# Designing a minibinder against a nuclear transport factor 2 family protein

The target was a nuclear transport factor 2 family protein from Actinomycetes.

Target sequence: MTAIDAWKAAGAAGDVASAVAALAADAELISPLTAQFTFRGRGEISQLLEAVFEVVSDYRYERDLRGDREAFLTVRAQVRGVELHEVQHLELDQDGAISRITMAGRPLPALTALTRALGPALSRRQGNPAVARKLTLAGAFLDAVARTGDARYVPLAGPPRSP

Starting binder sequence: SKRKEMMKGFMSDVIDRFFDDSPEFGLSDDFKKEMKQLAADYVDKHFHTPEDVVKLLQLLLELFLKQADKNEKEAEKNN

Here is the predicted structure of the unmutated complex.
Amino acid sequence: MTAIDAWKAAGAAGDVASAVAALAADAELISPLTAQFTFRGRGEISQLLEAVFEVVSDYRYERDLRGDREAFLTVRAQVRGVELHEVQHLELDQDGAISRITMAGRPLPALTALTRALGPALSRRQGNPAVARKLTLAGAFLDAVARTGDARYVPLAGPPRSP
Amino acid sequence: SKRKEMMKGFMSDVIDRFFDDSPEFGLSDDFKKEMKQLAADYVDKHFHTPEDVVKLLQLLLELFLKQADKNEKEAEKNN
Repeated sequence: MTAIDAWKAAGAAGDVASAVAALAADAELISPLTAQFTFRGRGEISQLLEAVFEVVSDYRYERDLRGDREAFLTVRAQVRGVELHEVQHLELDQDGAISRITMAGRPLPALTALTRALGPALSRRQGNPAVARKLTLAGAFLDAVARTGDARYVPLAGPPRSP
Repeated sequence: SKRKEMMKGFMSDVIDRFFDDSPEFGLSDDFKKEMKQLAADYVDKHFHTPEDVVKLLQLLLELFLKQADKNEKEAEKNN
């Protein structure tokens, strides 16, 4: 079983320990939500994944395209009732362990739902409940703006459609 | 104008969605009505540029944060 296969099985099962076991010790995870920082090493990534599986459900892998030392995976999941469609770019080191994971996702309301749910969950696991409460409210406001804009304004930019 | 009515509808829906999705902050229906009226008045009187929309969104967020903090402190005092 390759590290990629182990990673997929762990994600589908919500099994953080198994997911982390597929990683190189110095692995880097690049979030779809921010460029301000990345998660480095099994400890930081483990804490992140525990928060992720708290707030994301029904995690299902769909496409799996593999190269020599990399893979592109797609996955669908639910976050706060919104479907997330995510791409994961996995890179392997010479030992076959996953050394880098780059994540991207769509649509925008799924990303704001994820931001809203994940920031507070991670802050609570870091022992910052006052920060988690503020992030919950600010994230909920951002999410409300994005989802309302998606409903009201995005269709105006779309191609014309006749019934 | 049609642009003002669309913007008032947008702000009303943002406020409704936020309140529906965030019951844990203890924000009252009266506060929601006040915020919807404030947003509508702002659009009617002050909606001249795109920057005015950003200012309104920032004001609403700050008022929501302030009210949530006040409600939390009042709940702690009453325990």

Every structure and every effect on binding described here came from computation, not from experiment.

## Helices 1 and 3 of the binder

The first mutant combined F10H and L65Q, and binding to the target dropped, per the model, relative to the starting design, which served as the reference. In helix 1 of the binder, F10 had rested against target T148, R152 and Y153, whereas the smaller, more polar histidine kept only Y153. In helix 3, Q65 stayed against target L137, as the leucine had, and added a hydrogen bond to the backbone of target K134. Binder L61 also reached target A138.

Reduced coverage at position 10 was a plausible cause, although the two changes could not be separated. The new hydrogen bond was not enough to rescue the pair, and neither change was kept.

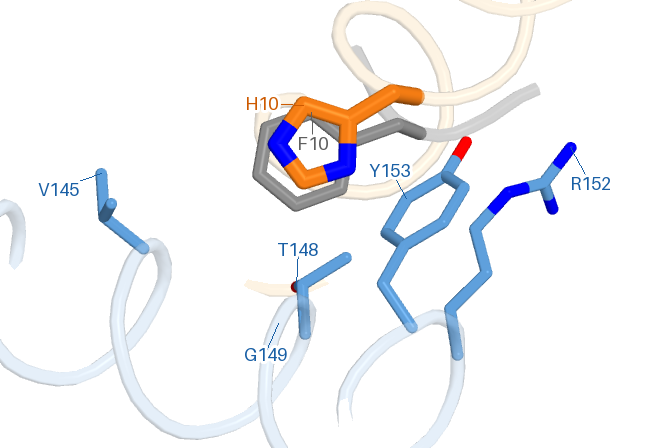
F10H beside target V145, T148, G149, R152 and Y153, with the old side chain in gray, the new one in orange and the target's residues in blue. Only one of the repeated predictions is pictured each time, with dashes for its possible hydrogen bonds; a bond that most other predictions lack is treated as absent in the text.

The L61K mutant's predicted affinity for the target was about the same as that of the reference. Binder L61, in helix 3, had touched target F141, and the lysine did so too. Lysine carries its charge at the end of a long hydrocarbon stem, which could probably stand in for leucine against an aromatic ring. Elsewhere, binder D69 gained a salt bridge to target R133, while binder D21 lost one to target R116. The reference stayed as it was.

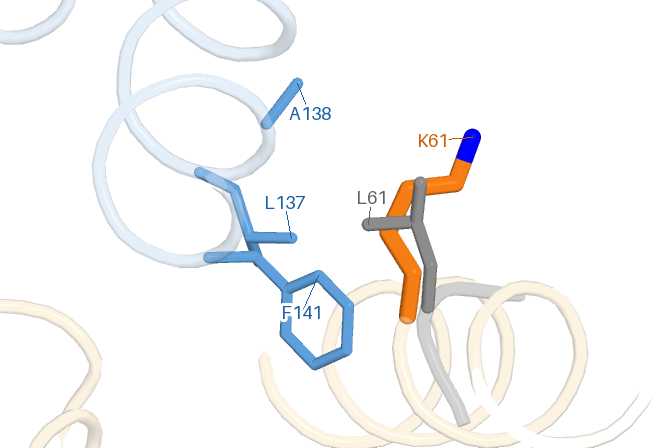
L61K with target L137, A138 and F141.

For the mutant with R17W and L61I, predicted binding deteriorated sharply. In the reference, R17 of binder helix 1 lay along target A144 and R147 and formed a hydrogen bond to target T148, despite the like charge of R147. Binder L61 met target F141.

The mutant could not be placed on the target reliably, so its contacts were unknown. A rigid, bulky tryptophan may have fitted poorly where a flexible arginine had been, or the beta-branched isoleucine may have disturbed helix 3. Both changes were discarded.

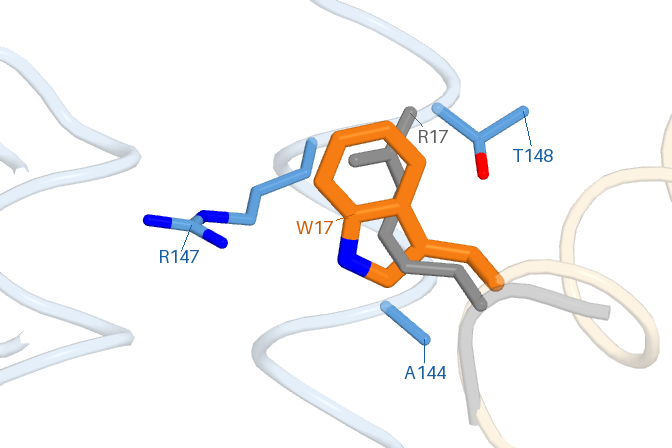
R17W with target A144, R147 and T148.

The binder with L61F was expected to bind about as avidly as the reference. The larger ring spread from target F141 onto L137 and A138, but binder F18 lost its own contact with L137. The added bulk may therefore have redistributed the packing without improving it. Leucine was retained.

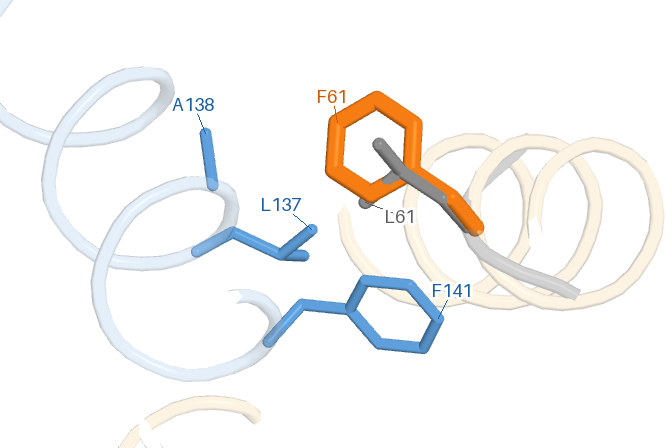
L61F with target L137, A138 and F141.

## The loop and its flanking helices

When F25Q and L65I were introduced together, modelled binding weakened. F25, in the binder loop after helix 1, had covered target R133, T136 and L137. Glutamine remained against R133 and L137 and formed a hydrogen bond to R133, but no longer reached T136. I65 preserved the contact with target L137, binder A68 joined it there, and binder R17 no longer sat close to the like-charged target R147.

A polar amide was probably a poor substitute for a broad ring on this partly nonpolar surface, though L65I may have contributed to the loss. The pair was not carried forward.

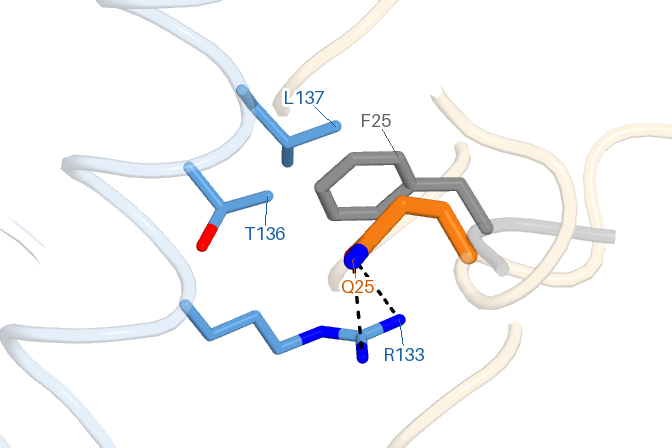
F25Q with target R133, T136 and L137.

For F10L with E72M, the model gave impaired binding. Binder L10 touched target R152 and Y153 but lacked the phenylalanine's contact with T148. In binder helix 3, M72 still lay against target R133, but an uncharged side chain could not maintain the glutamate's salt bridge.

Either loss could have mattered. Still, both histidine and leucine at position 10 had now given up T148 in mutants predicted to bind less well, which suggested that this site suited a large ring. The starting design remained the reference.

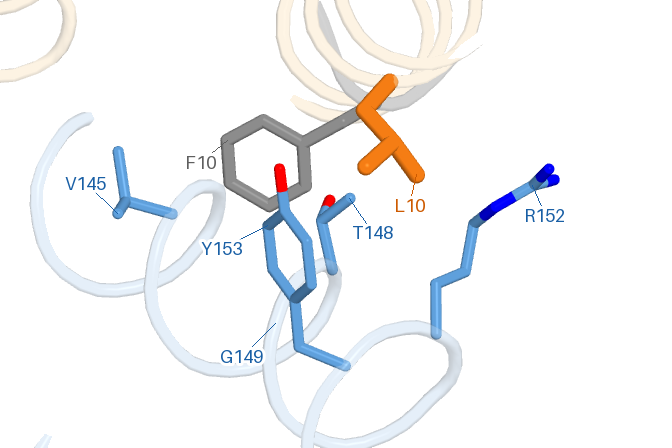
F10L with target V145, T148, G149, R152 and Y153.

With S22I, binding rose greatly, per the model. S22, in the binder loop, had formed a hydrogen bond to target R116. Isoleucine gave up that bond and only grazed target R116, T136, L137 and A140. Its neighbors shifted as well: binder D21 gained a salt bridge to target R80 and settled against R116, binder V14 reached target F141, and binder R17 was no longer near the charge of target R147.

The isoleucine's own light contacts hardly explained so large a gain. A branched, nonpolar side chain may have suited the rim of the target's hydrophobic patch and steadied the loop, placing D21 more favorably between the two arginines. This mutant became the reference.

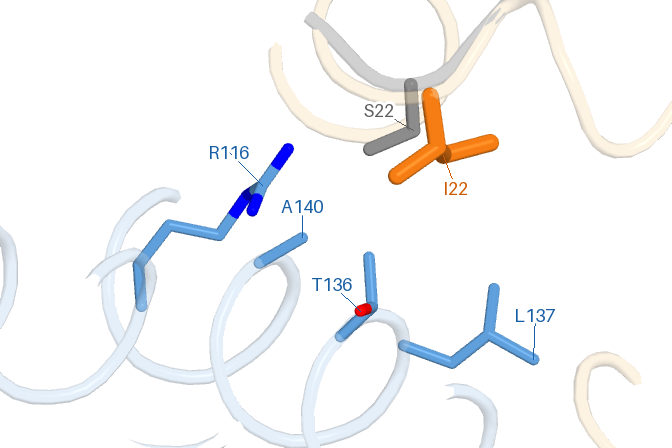
S22I with target R116, T136, L137 and A140.

The mutant that added F10Y and L65E showed an increase in predicted affinity. In the reference, binder F10 touched target T148 and Y153. Tyrosine kept both, extended to G149 and R152, and formed a hydrogen bond to the backbone of target V145. Binder M7 also came against target Y153, while binder V14 lost target F141. E65 lay against target L137, as the leucine had.

Tyrosine offered the full aromatic ring plus a hydroxyl able to pair with an exposed backbone group, making it the likelier source of the gain. However, glutamate might have helped near the target's basic residues, and neither change was tested alone. Both entered the new reference, alongside S22I.

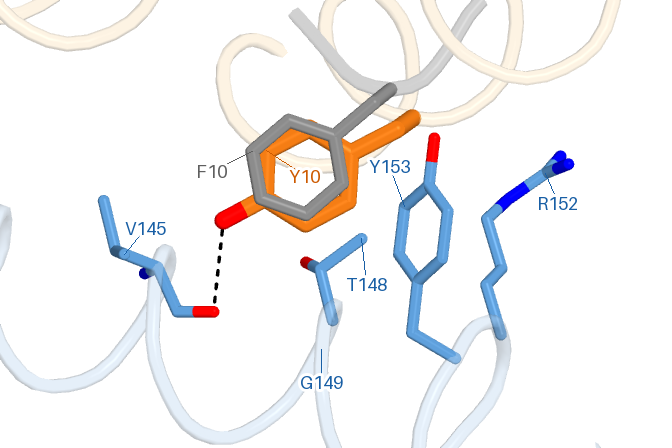
F10Y with target V145, T148, G149, R152 and Y153.

## Along helix 3

For the L56G mutant, computed binding deteriorated severely. Neither leucine nor glycine at this position in binder helix 3 made a lasting contact with the target. Binder L57 gained a contact with target V145 and binder M7 lost target Y153, but these shifts did little to explain the size of the effect.

Glycine favors helices poorly and leaves a gap where a leucine side chain had been. The change may thus have loosened the binder's own fold, which held the contacting residues in place. L56 was kept.

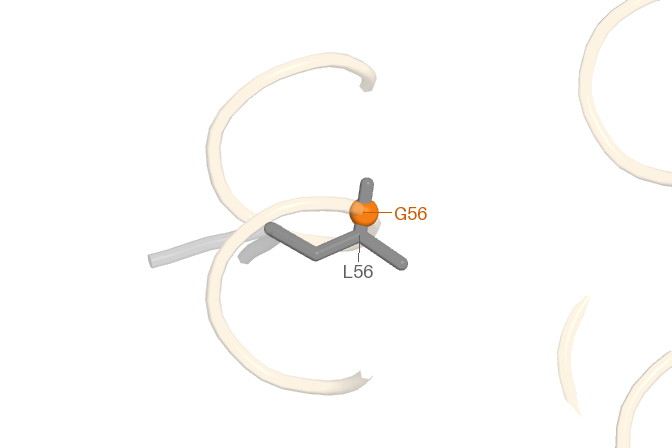
L56G, with no target residue near enough to be drawn.

The binder with K77A was predicted to bind about as avidly as the reference. Position 77 lay near the end of binder helix 3, and neither residue engaged the target consistently. Alanine suits helices, and the lysine probably had little structural role, so the swap appeared to cost nothing. It brought no clear gain either and was not adopted.

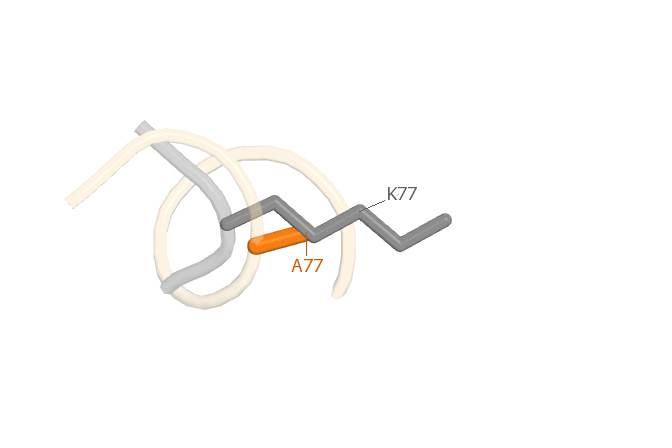
K77A, with no target residue close enough to be shown.

## Around target L137 and R133

When L27F was introduced, modelled binding improved. L27, in the binder loop, had no persistent contact with the target, but the longer phenylalanine reached target L137. Binder I22 also settled against target A140, and binder V14 regained target F141.

The ring probably extended the nonpolar cluster that binder F18 and F25 formed around L137. Because this was a single change, the gain could be assigned to it. L27F joined S22I, F10Y and L65E in the new reference.

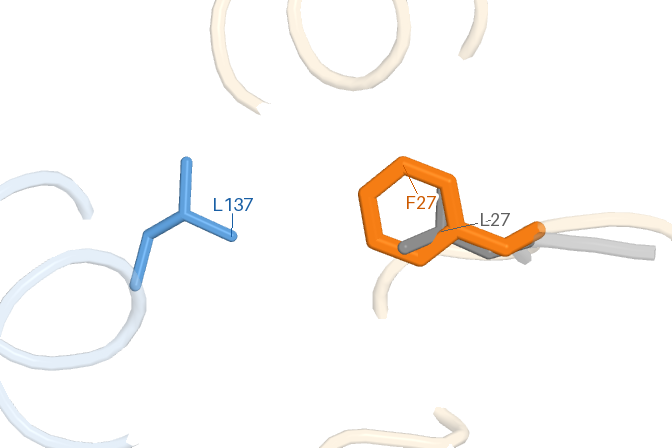
L27F with target L137.

For L61M, the model gave essentially unaltered binding. Binder L61 had touched only target F141, while the flexible methionine also reached L137 and A138, much as phenylalanine had. Lysine, phenylalanine and methionine had each preserved the F141 contact with little predicted effect, suggesting that wider coverage from this position added little. The reference was unchanged.

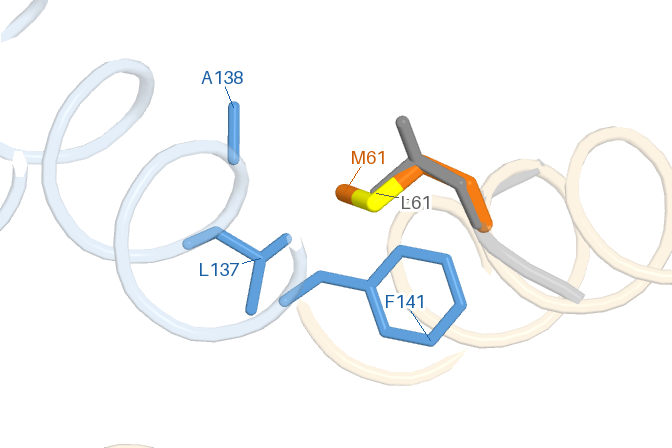
L61M with target L137, A138 and F141.

With F25A, binding dropped steeply, per the model. The binder's phenylalanine had spanned target R133, T136 and L137, and alanine's methyl group held on to none of them. Binder I22 also lost target A140, although binder D21 gained a backbone hydrogen bond to target R116.

This single change supported what F25Q had only suggested: the large ring probably anchored the loop to the target. F25 stayed in place.

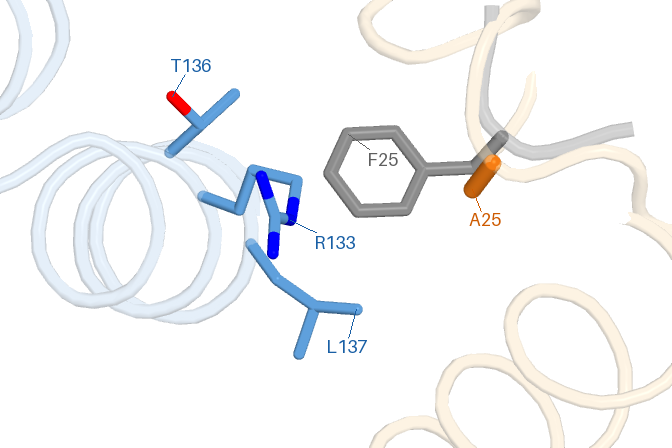
F25A with target R133, T136 and L137.

The E24Q mutant's predicted affinity decreased greatly. Glutamate and glutamine at this binder loop position both merely brushed target T136. Nearby, binder D21 and I22 each lost target A140, while binder L61 gained target A138.

The direct contacts of residue 24 did not account for the result. Since the two side chains are similar in size, the negative charge may have mattered, either by complementing an arginine-rich target surface or by maintaining the shape of the loop. The change was rejected.

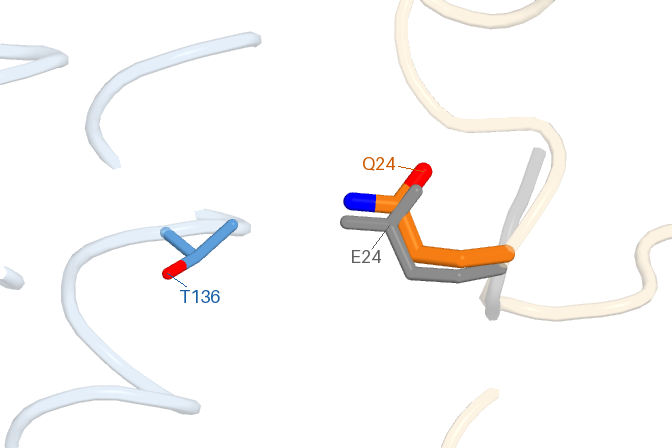
E24Q with target T136.

For the E72Q mutant, predicted binding persisted largely unchanged. Binder E72 had lain against target R133 and formed a salt bridge with it. Glutamine kept the packing and replaced the bridge with a hydrogen bond, while binder V14 lost target F141.

A neutral polar partner thus seemed sufficient here. The earlier methionine had offered no such bond, although the accompanying F10L may have caused that mutant's decline. E72 was retained.

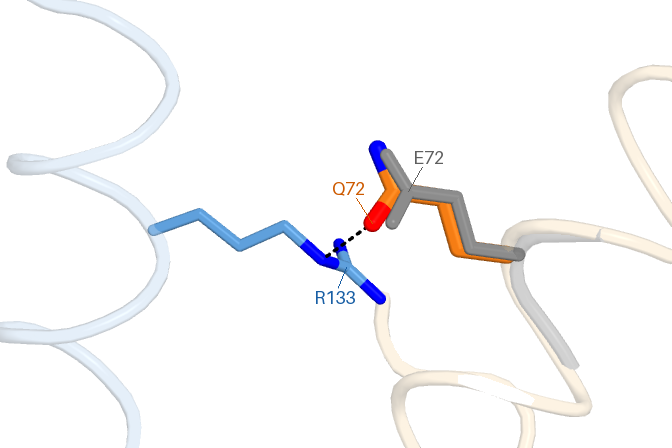
E72Q with target R133.

## The interface as a whole

The best design carried F10Y, S22I, L27F and L65E. It was predicted to bind far better than the starting design, and its interface was modelled with confidence.

Final binder sequence: SKRKEMMKGYMSDVIDRFFDDIPEFGFSDDFKKEMKQLAADYVDKHFHTPEDVVKLLQLLLELFEKQADKNEKEAEKNN

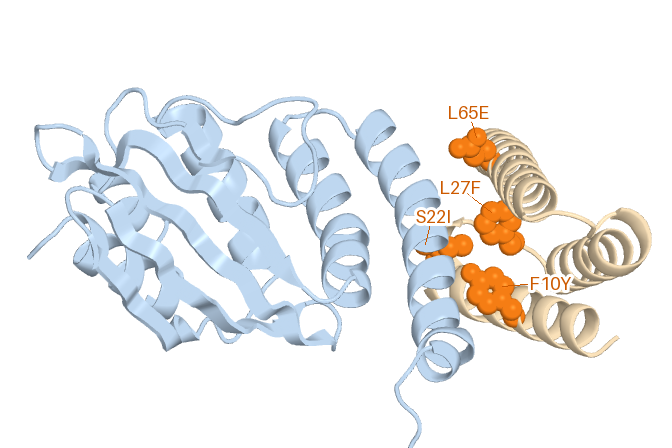
The whole final complex, with the target in pale blue, the binder in pale orange and the side chains that differ from the start as orange spheres.

The predictions favored nonpolar coverage of the target's helical face around L137, A140 and F141. Binder V14, F18, L57, L61 and F64 surrounded F141, although position 61 accepted several side chains without benefit. In the loop, the model preferred isoleucine over serine at 22 and large aromatic rings at 25 and 27, both against target L137. At binder position 10, it favored tyrosine, introduced together with E65, which lay between target T148 and Y153 and bonded to the backbone of V145.

Around this core, the favored design met the target's arginines with acidic residues: binder D13 with R152, D21 with R80 and R116, and D69 and E72 with R133. Glutamine served about as well at position 72, but not at position 24, where glutamate was strongly preferred.

The predictions argued against shrinking F25, neutralizing E24 or placing glycine at position 56. Less directly, because the changes came in pairs, they also disfavored smaller side chains at position 10 and the combination of R17W with L61I. Overall, they favored a well-supported helical scaffold with a loop that was both hydrophobic and acidic, including residues that made little direct contact with the target.